Scientist: The target is the eukaryotic small ribosomal subunit protein cS23: MQKFVWKVVCLENKIAICLDQQLADKTSPVTEYFFWPQSDAWDELNKLLESKPWITLSNRIFVLNILTDLINYWDEKKSFDQSDWPLLKEKFPDVVFIYIK

The starting nanobody, numbered sequentially, is: QVQLVESGGGLVQAGGSLKVSCAASGRAFKRLPMAWFRQAPGKEREFVSGIQVLGQTSYADSVKGRFTISRDNTKNTVSLQMDSLKPEDTAVYYCAALLVTYLDIRDPENMNYWGQGTQVTVSS

This is the structural model for those sequences.
């Protein structure tokens, strides 16, 4: 079964999002980073995942649902501050959050 | 932050067809699971049809084969084509949107945004 991990860099007034694939003992990039909301990361990531035939439909739906919920939540909050960390980990346990600021 | 506006309701004879549409405001539409619910006088609001972000559809048993849900992300609309209409389809039809993809789209308590509704009346 394929295993994918969303990585999200939490920045001031934006997030950067990419997908990695876990292969055996290591991860490798599936996508580059895309920004939200100044760029349309959802649309870019959706198109890229559709273009990769080795990703099964069920896995694509699964990872896109997580991305969708994440971006919709960001759009309601408008920021992911360090104080949000406990709730973010609870709501998105399968997402790796990286806080730089 | 999402506003939903239904249109296309009206009076139609049994056996006829009608298309109701829901226009969504905002850039979030393409990321929202969308659903139609209906409520007849004296009854509880009930699920009619839903469509997921990637287009997977579901239908209440009472409308399966007669109703077709679709979405158009370029026009920010979701539509319900209703064929072979029956008097028991008479109701106010509500468009609804869900923010959380893992919640049950059939449950009205899970919906985050609602339209104001459009009346559909099917005469004998």
């Amino acid at each position: 079964m394929q295993k994918f991990v969303w990585k999200v860099v939490c920045l001031e007034n934006k997030i950067a999002i990419c997908l990695d694939q876990q292969l055996a003992d290591k991860t490798s990039p599936v996508t580059e980073y895309f920004f939200w909301p100044q760029s349309d990361a959802w649309d870019e990531l959706n198109k890229l995942l559709e273009s990769k035939p080795w990703i099964t439909l069920s896995n694509r739906i699964f990872v896109l649902n997580i991305l969708t919920d994440l971006i919709n939540y960001w759009d309601e909050k408008k920021s992911f501050d360090q104080s949000d960390w406990p709730l973010l980990k609870e709501k998105f346990p399968d997402v790796v959050f990286i806080y730089i600021k | 932050q999402v506003q939903l506006v239904e249109s296309g309701g009206g009076l139609v004879q049994a056996g006829g067809s009608l298309k109701v549409s829901c226009a969504a405001s905002g850039r979030a539409f393409k990321r929202l699971p969308m659903a139609w619910f209906r409520q007849a006088p004296g009854k509880e609001r009930e699920f009619v049809s839903g469509i997921q972000v990637l287009g997977q559809t579901s239908y209440a048993d009472s409308v399966k084969g007669r109703f077709t849900i679709s979405r158009d992300n370029t026009k920010n609309t979701v539509s319900l084509q209703m064929d072979s209409l029956k008097p028991e389809d008479t109701a106010v039809y509500y468009c609804a949107a869900l923010l959380v993809t893992y919640l049950d789209i059939r449950d009205p308590e899970n919906m985050n945004y609602w339209g104001q509704g459009t009346q559909v009346t099917v005469s004998s």

Colleague: Every structure and binding effect here is computed, not measured.

Scientist: What does K30->F + Y102->K do to the nanobody?

Colleague: In CDR1, K30 rests against the target's W42 and forms a salt bridge with D43, while Y102 in CDR3 only grazes the target's D69. Predicted affinity falls, and no reliable pose emerges. Losing the charge pair may hurt, but either mutation could be responsible.

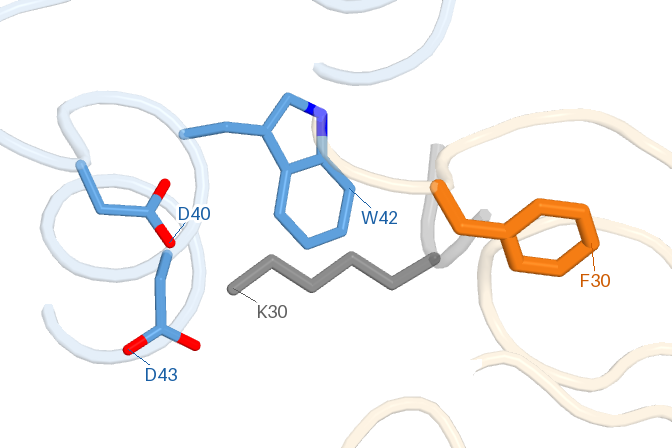
K30->F beside target D40, W42 and D43, with the old side chain gray, the new one orange and target residues blue. The close-ups each come from a single predicted structure, whose polar contacts are dashed; only those that persist from model to model count as bonds in the text.

Scientist: And R31->Y + L54->F?

Colleague: R31 in CDR1 lies against the target's W36, W42 and I71, hydrogen bonds to N72 and pairs with D75. L54 in CDR2 touches target I61 and L64. Predicted affinity falls sharply, with no trustworthy pose. Tyrosine cannot replace arginine's salt bridge, a plausible cause, though F54 may contribute.

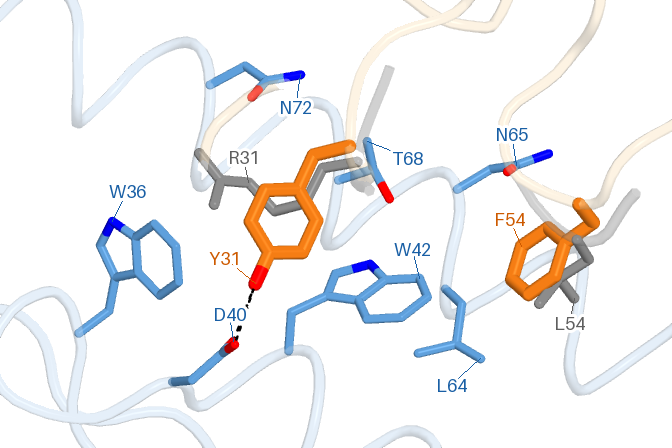
R31->Y + L54->F with target W36, W42, L64 and N72.

Scientist: What about L99->F + Y102->R, both in CDR3?

Colleague: L99 contacts the target's N72 and E76, with a backbone hydrogen bond to N72, and Y102 brushes D69. The pair lowers predicted affinity. The pose is too uncertain to show which side chain fits poorly.

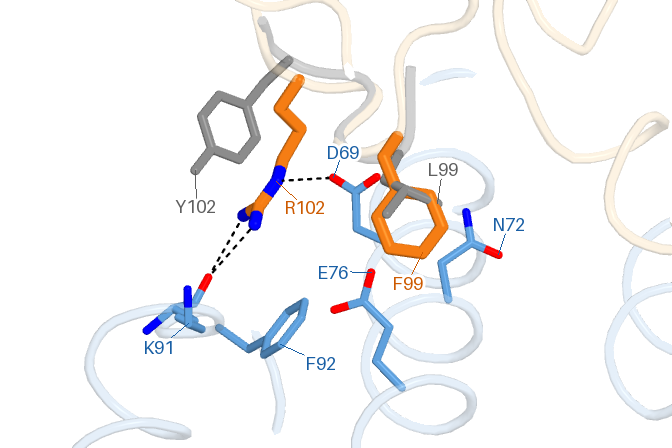
L99->F + Y102->R near target D69, N72 and E76.

Scientist: How does L54->I + Y102->T fare?

Colleague: L54 sits on the target's hydrophobic I61 and L64, and Y102 is at the edge of D69. Predicted affinity falls, without a dependable pose. Isoleucine stays hydrophobic but branches nearer the backbone, which might fit less well. Removing the ring at 102 could matter just as much.

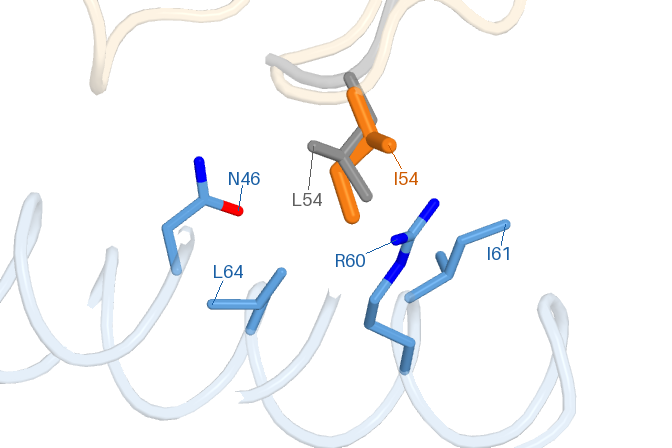
L54->I with target N46, I61 and L64.

Scientist: Suppose the step is just K30->L.

Colleague: That replaces the lysine touching target W42 and D43, and predicted affinity falls. There is no firm pose to inspect, but leucine offers a hydrophobic surface without a charge. Like phenylalanine, it cannot pair with D43, which suggests that the positive charge is useful here.

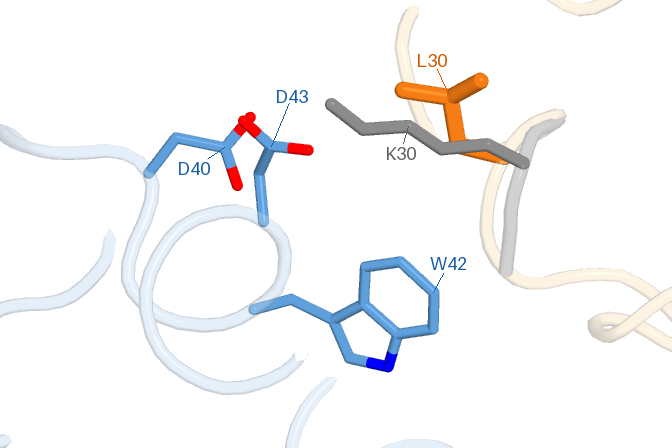
K30->L beside target D40, W42 and D43.

Scientist: What happens with R31->S + Y113->L?

Colleague: R31 spans the target's two tryptophans, I71, N72 and D75, and the nanobody's Y113, in CDR3, hydrogen bonds to target E76. The fall in predicted affinity is large, and the pose is unresolved. Serine lacks arginine's reach and leucine lacks tyrosine's hydroxyl, so both may cost something.

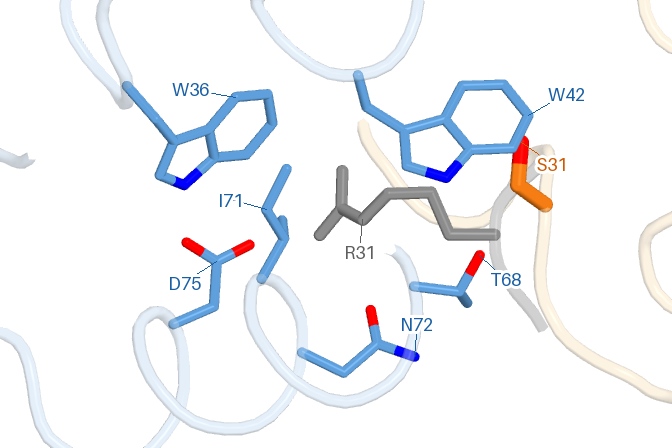
R31->S, laid onto the parent's pose, with target W36, W42, N72 and D75.

Scientist: And L54->I + Y102->L?

Colleague: These again replace the leucine on target I61 and L64 and the tyrosine skimming D69. Predicted affinity falls, with no convincing pose. Both steps containing I54 also remove Y102, so isoleucine's own effect stays unknown.

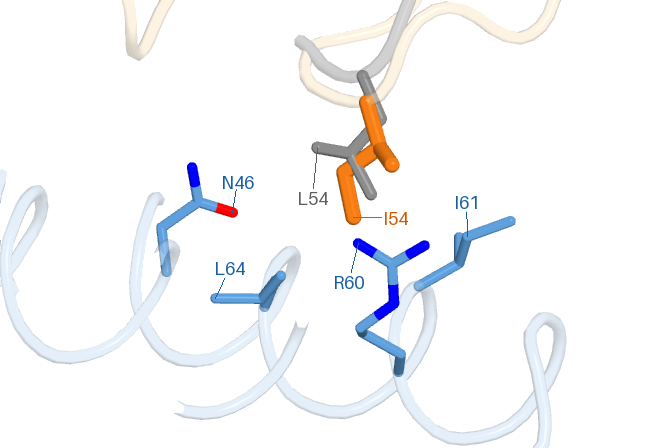
L54->I near target N46, R60, I61 and L64.

Scientist: Where does R31->T + L54->K lead?

Colleague: R31 holds the salt bridge to target D75 amid its other contacts, and L54 covers I61 and L64. Predicted affinity falls steeply, and the placement is uncertain. Threonine is probably too short for arginine's job, and lysine would bring a charge to a hydrophobic patch, but the effects cannot be separated.

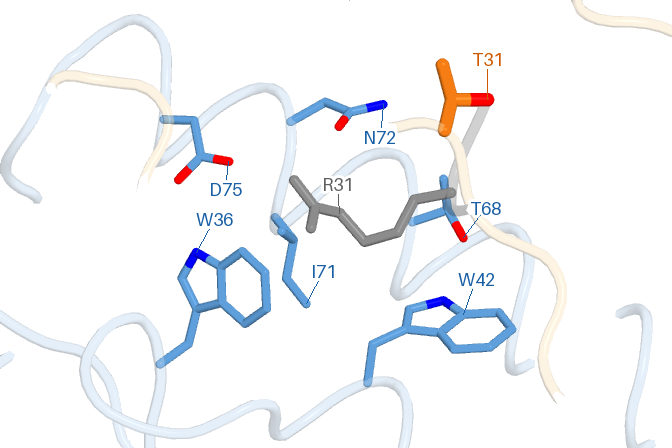
R31->T with target W36, W42, I71, N72 and D75.

Scientist: How about L99->R + V100->T?

Colleague: L99 lies against the target's N72 and acidic E76, while its CDR3 neighbor V100 hardly reaches D69. Predicted affinity rises substantially, and this design becomes the parent. R99 keeps the backbone hydrogen bond to N72, still lies along E76 and adds a salt bridge to it. T100 remains marginal at D69. The new charge pair is the likeliest explanation, although neither mutation appears alone.

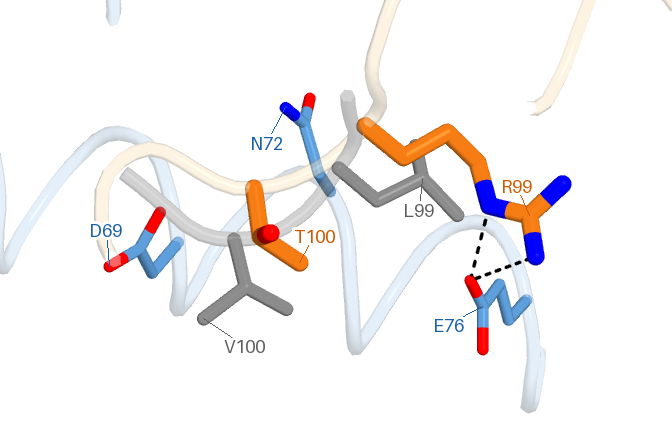
L99->R + V100->T beside target D69, N72 and E76.

Scientist: On that parent, what does R31->D do?

Colleague: It replaces the arginine that packs against target W36, W42 and I71 and bonds to N72 and D75. By itself, it causes a large fall in predicted affinity, leaving no credible pose. Aspartate is short and would put a negative charge near D75, so lost packing and repulsion probably combine.

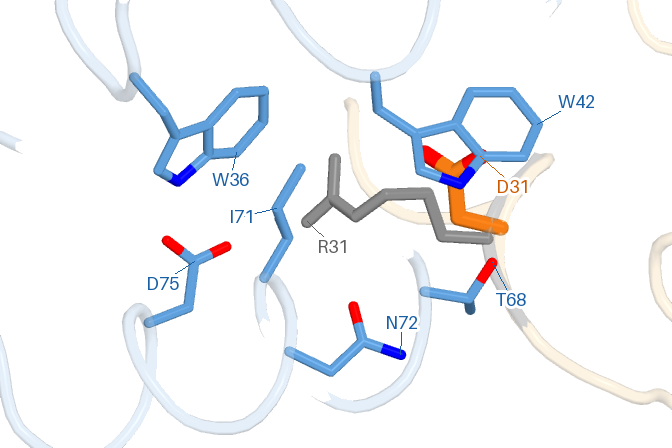
R31->D, laid onto the parent's pose, with target W36, W42, N72 and D75.

Scientist: And K30->R + R31->Q?

Colleague: In this parent, K30 pairs with both D40 and D43 of the target and touches W42, while R31 has its usual network. Predicted affinity falls a long way. R30 keeps the D40 salt bridge and W42 contact but merely touches D43, and the nanobody's R27 gains contact with D40. Q31 touches both tryptophans and T68 and keeps the backbone bond to N72. It loses I71, the other N72 hydrogen bond and the D75 salt bridge. That fits a need for arginine at 31, though R30 may share the blame.

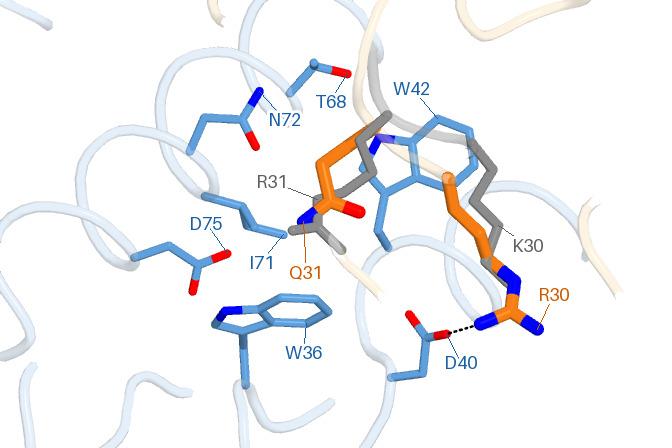
K30->R + R31->Q with target W36, D40, W42, N72 and D75.

Scientist: What comes of A28->S?

Colleague: A28 is in CDR1 and has no lasting contact with the target. Predicted affinity is essentially unchanged, so the parent stays. Serine makes no steady contact either, and its hydroxyl presumably has little to offer there.

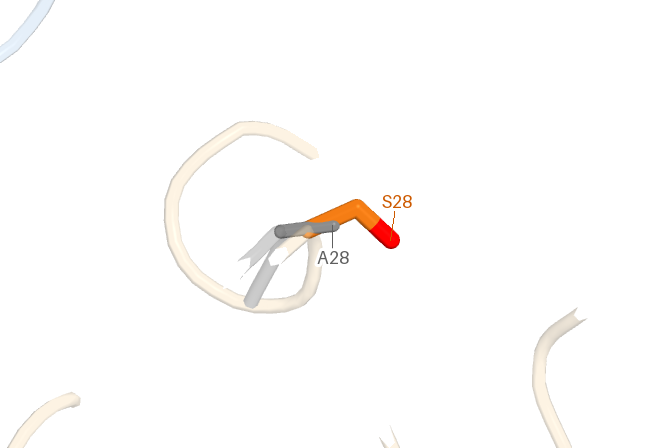
A28->S, with no target residue close enough to be drawn.

Scientist: And L32->V, in the same loop?

Colleague: L32 has only a glancing contact with target N72. Predicted affinity falls heavily. Valine grazes N72 too, but the nanobody's K30 loses its salt bridge to D40. Leucine may support the loop's shape, though these contacts do not fully explain so large an effect.

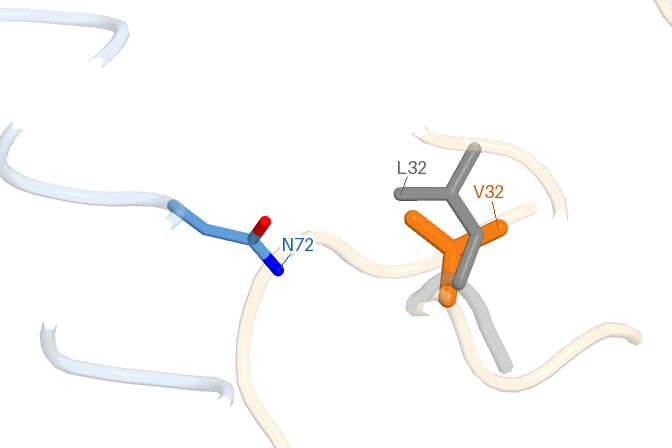
L32->V beside target N72.

Scientist: What about Y102->W alone?

Colleague: Y102 just skims target D69. The result is a large fall in predicted affinity. Tryptophan skims D69 in the same way, so the contacts give no explanation. Every step replacing this tyrosine has lost ground, but only this one isolates the position.

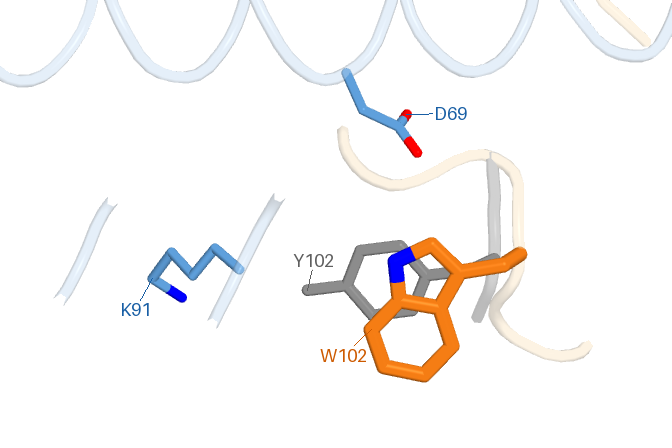
Y102->W with target D69 and K91.

Scientist: How does R27->G + R99->Y compare?

Colleague: R27 in CDR1 touches the target's W36 and hydrogen bonds to the backbone of P37. R99 bonds to N72 and pairs with E76. Predicted affinity falls. G27 has no steady contact, and Y99 keeps the backbone bond and touches N72 but loses E76. This is consistent with the charge at 99 mattering, although glycine's lost contacts and flexibility could also count.

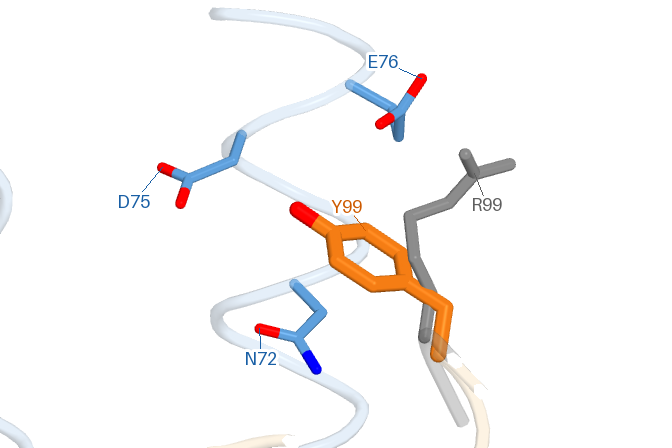
R99->Y beside target N72, D75 and E76.

Scientist: What does L54->W do?

Colleague: L54 still rests on target I61 and L64. With tryptophan, predicted affinity rises, giving a new parent. W54 leaves I61, keeps L64, reaches W42 and N46, and hydrogen bonds to N65. Elsewhere, the nanobody's Y102 settles against D69, while its V53 loses contact with W42 and K30 loses the D40 salt bridge. A broad ring with a polar group seems to suit this mixture of hydrophobic and amide side chains.

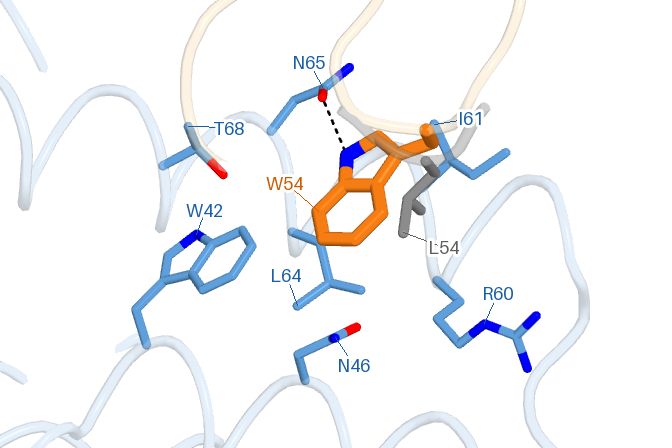
L54->W with target W42, N46, I61, L64 and N65.

Scientist: And R27->K + W54->Y?

Colleague: R27 now touches only target W36, while W54 contacts W42, N46, L64 and N65. Predicted affinity rises, and both mutations are kept. K27 has no steady contact. Y54 packs against N46 and L64 and hydrogen bonds to N46, giving up W42 and N65. The nanobody's R99 stops packing against E76 but retains the salt bridge. Tyrosine's hydrogen bond may be better placed, but the gain cannot be assigned to either mutation alone.

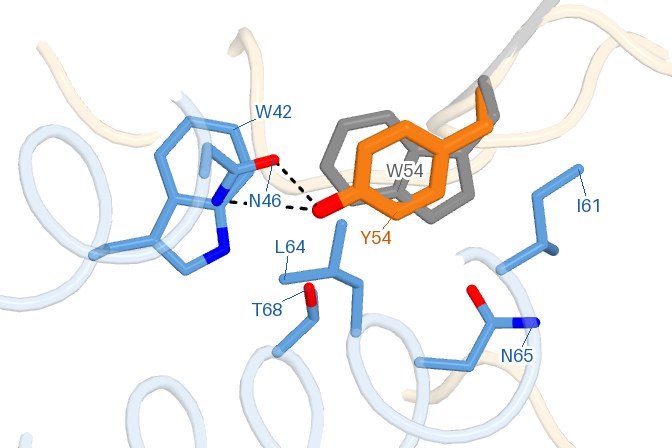
W54->Y with target W42, N46, L64 and N65.

Scientist: Which design is best overall?

Colleague: The one carrying R27->K + L54->Y + L99->R + V100->T relative to the start. Its predicted affinity is far higher, and its interface is modelled with confidence.

Its sequence is: QVQLVESGGGLVQAGGSLKVSCAASGKAFKRLPMAWFRQAPGKEREFVSGIQVYGQTSYADSVKGRFTISRDNTKNTVSLQMDSLKPEDTAVYYCAALRTTYLDIRDPENMNYWGQGTQVTVSS

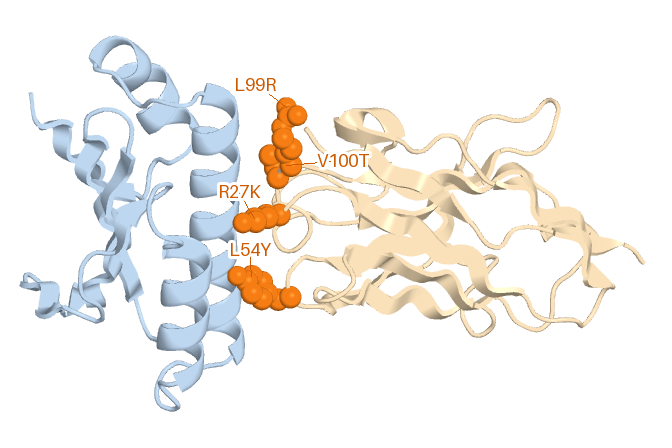
The whole final complex, with the target pale blue, the nanobody pale orange and side chains that differ from the start as orange spheres.

Scientist: So what does this target want from a binder?

Colleague: The predictions favor positive side chains facing the acidic residues on its helices: nanobody K30 at target D43, R31 at D75 and R99 at E76. R31 looks especially important, since it also packs against W36, W42 and I71 and hydrogen bonds to N72. At nanobody position 54, they favor an aromatic ring that can hydrogen bond, tyrosine or tryptophan, beside target N46 and L64. The nanobody's small, polar T101 contacts target N65 and T68 and hydrogen bonds to D69, though no step tests it.

They argue against a hydrophobic residue in place of K30, and against replacing R31, particularly with an acid. They also favor keeping the nanobody's L32 and Y102, where even similar side chains are predicted to weaken binding greatly, despite how little either touches the target.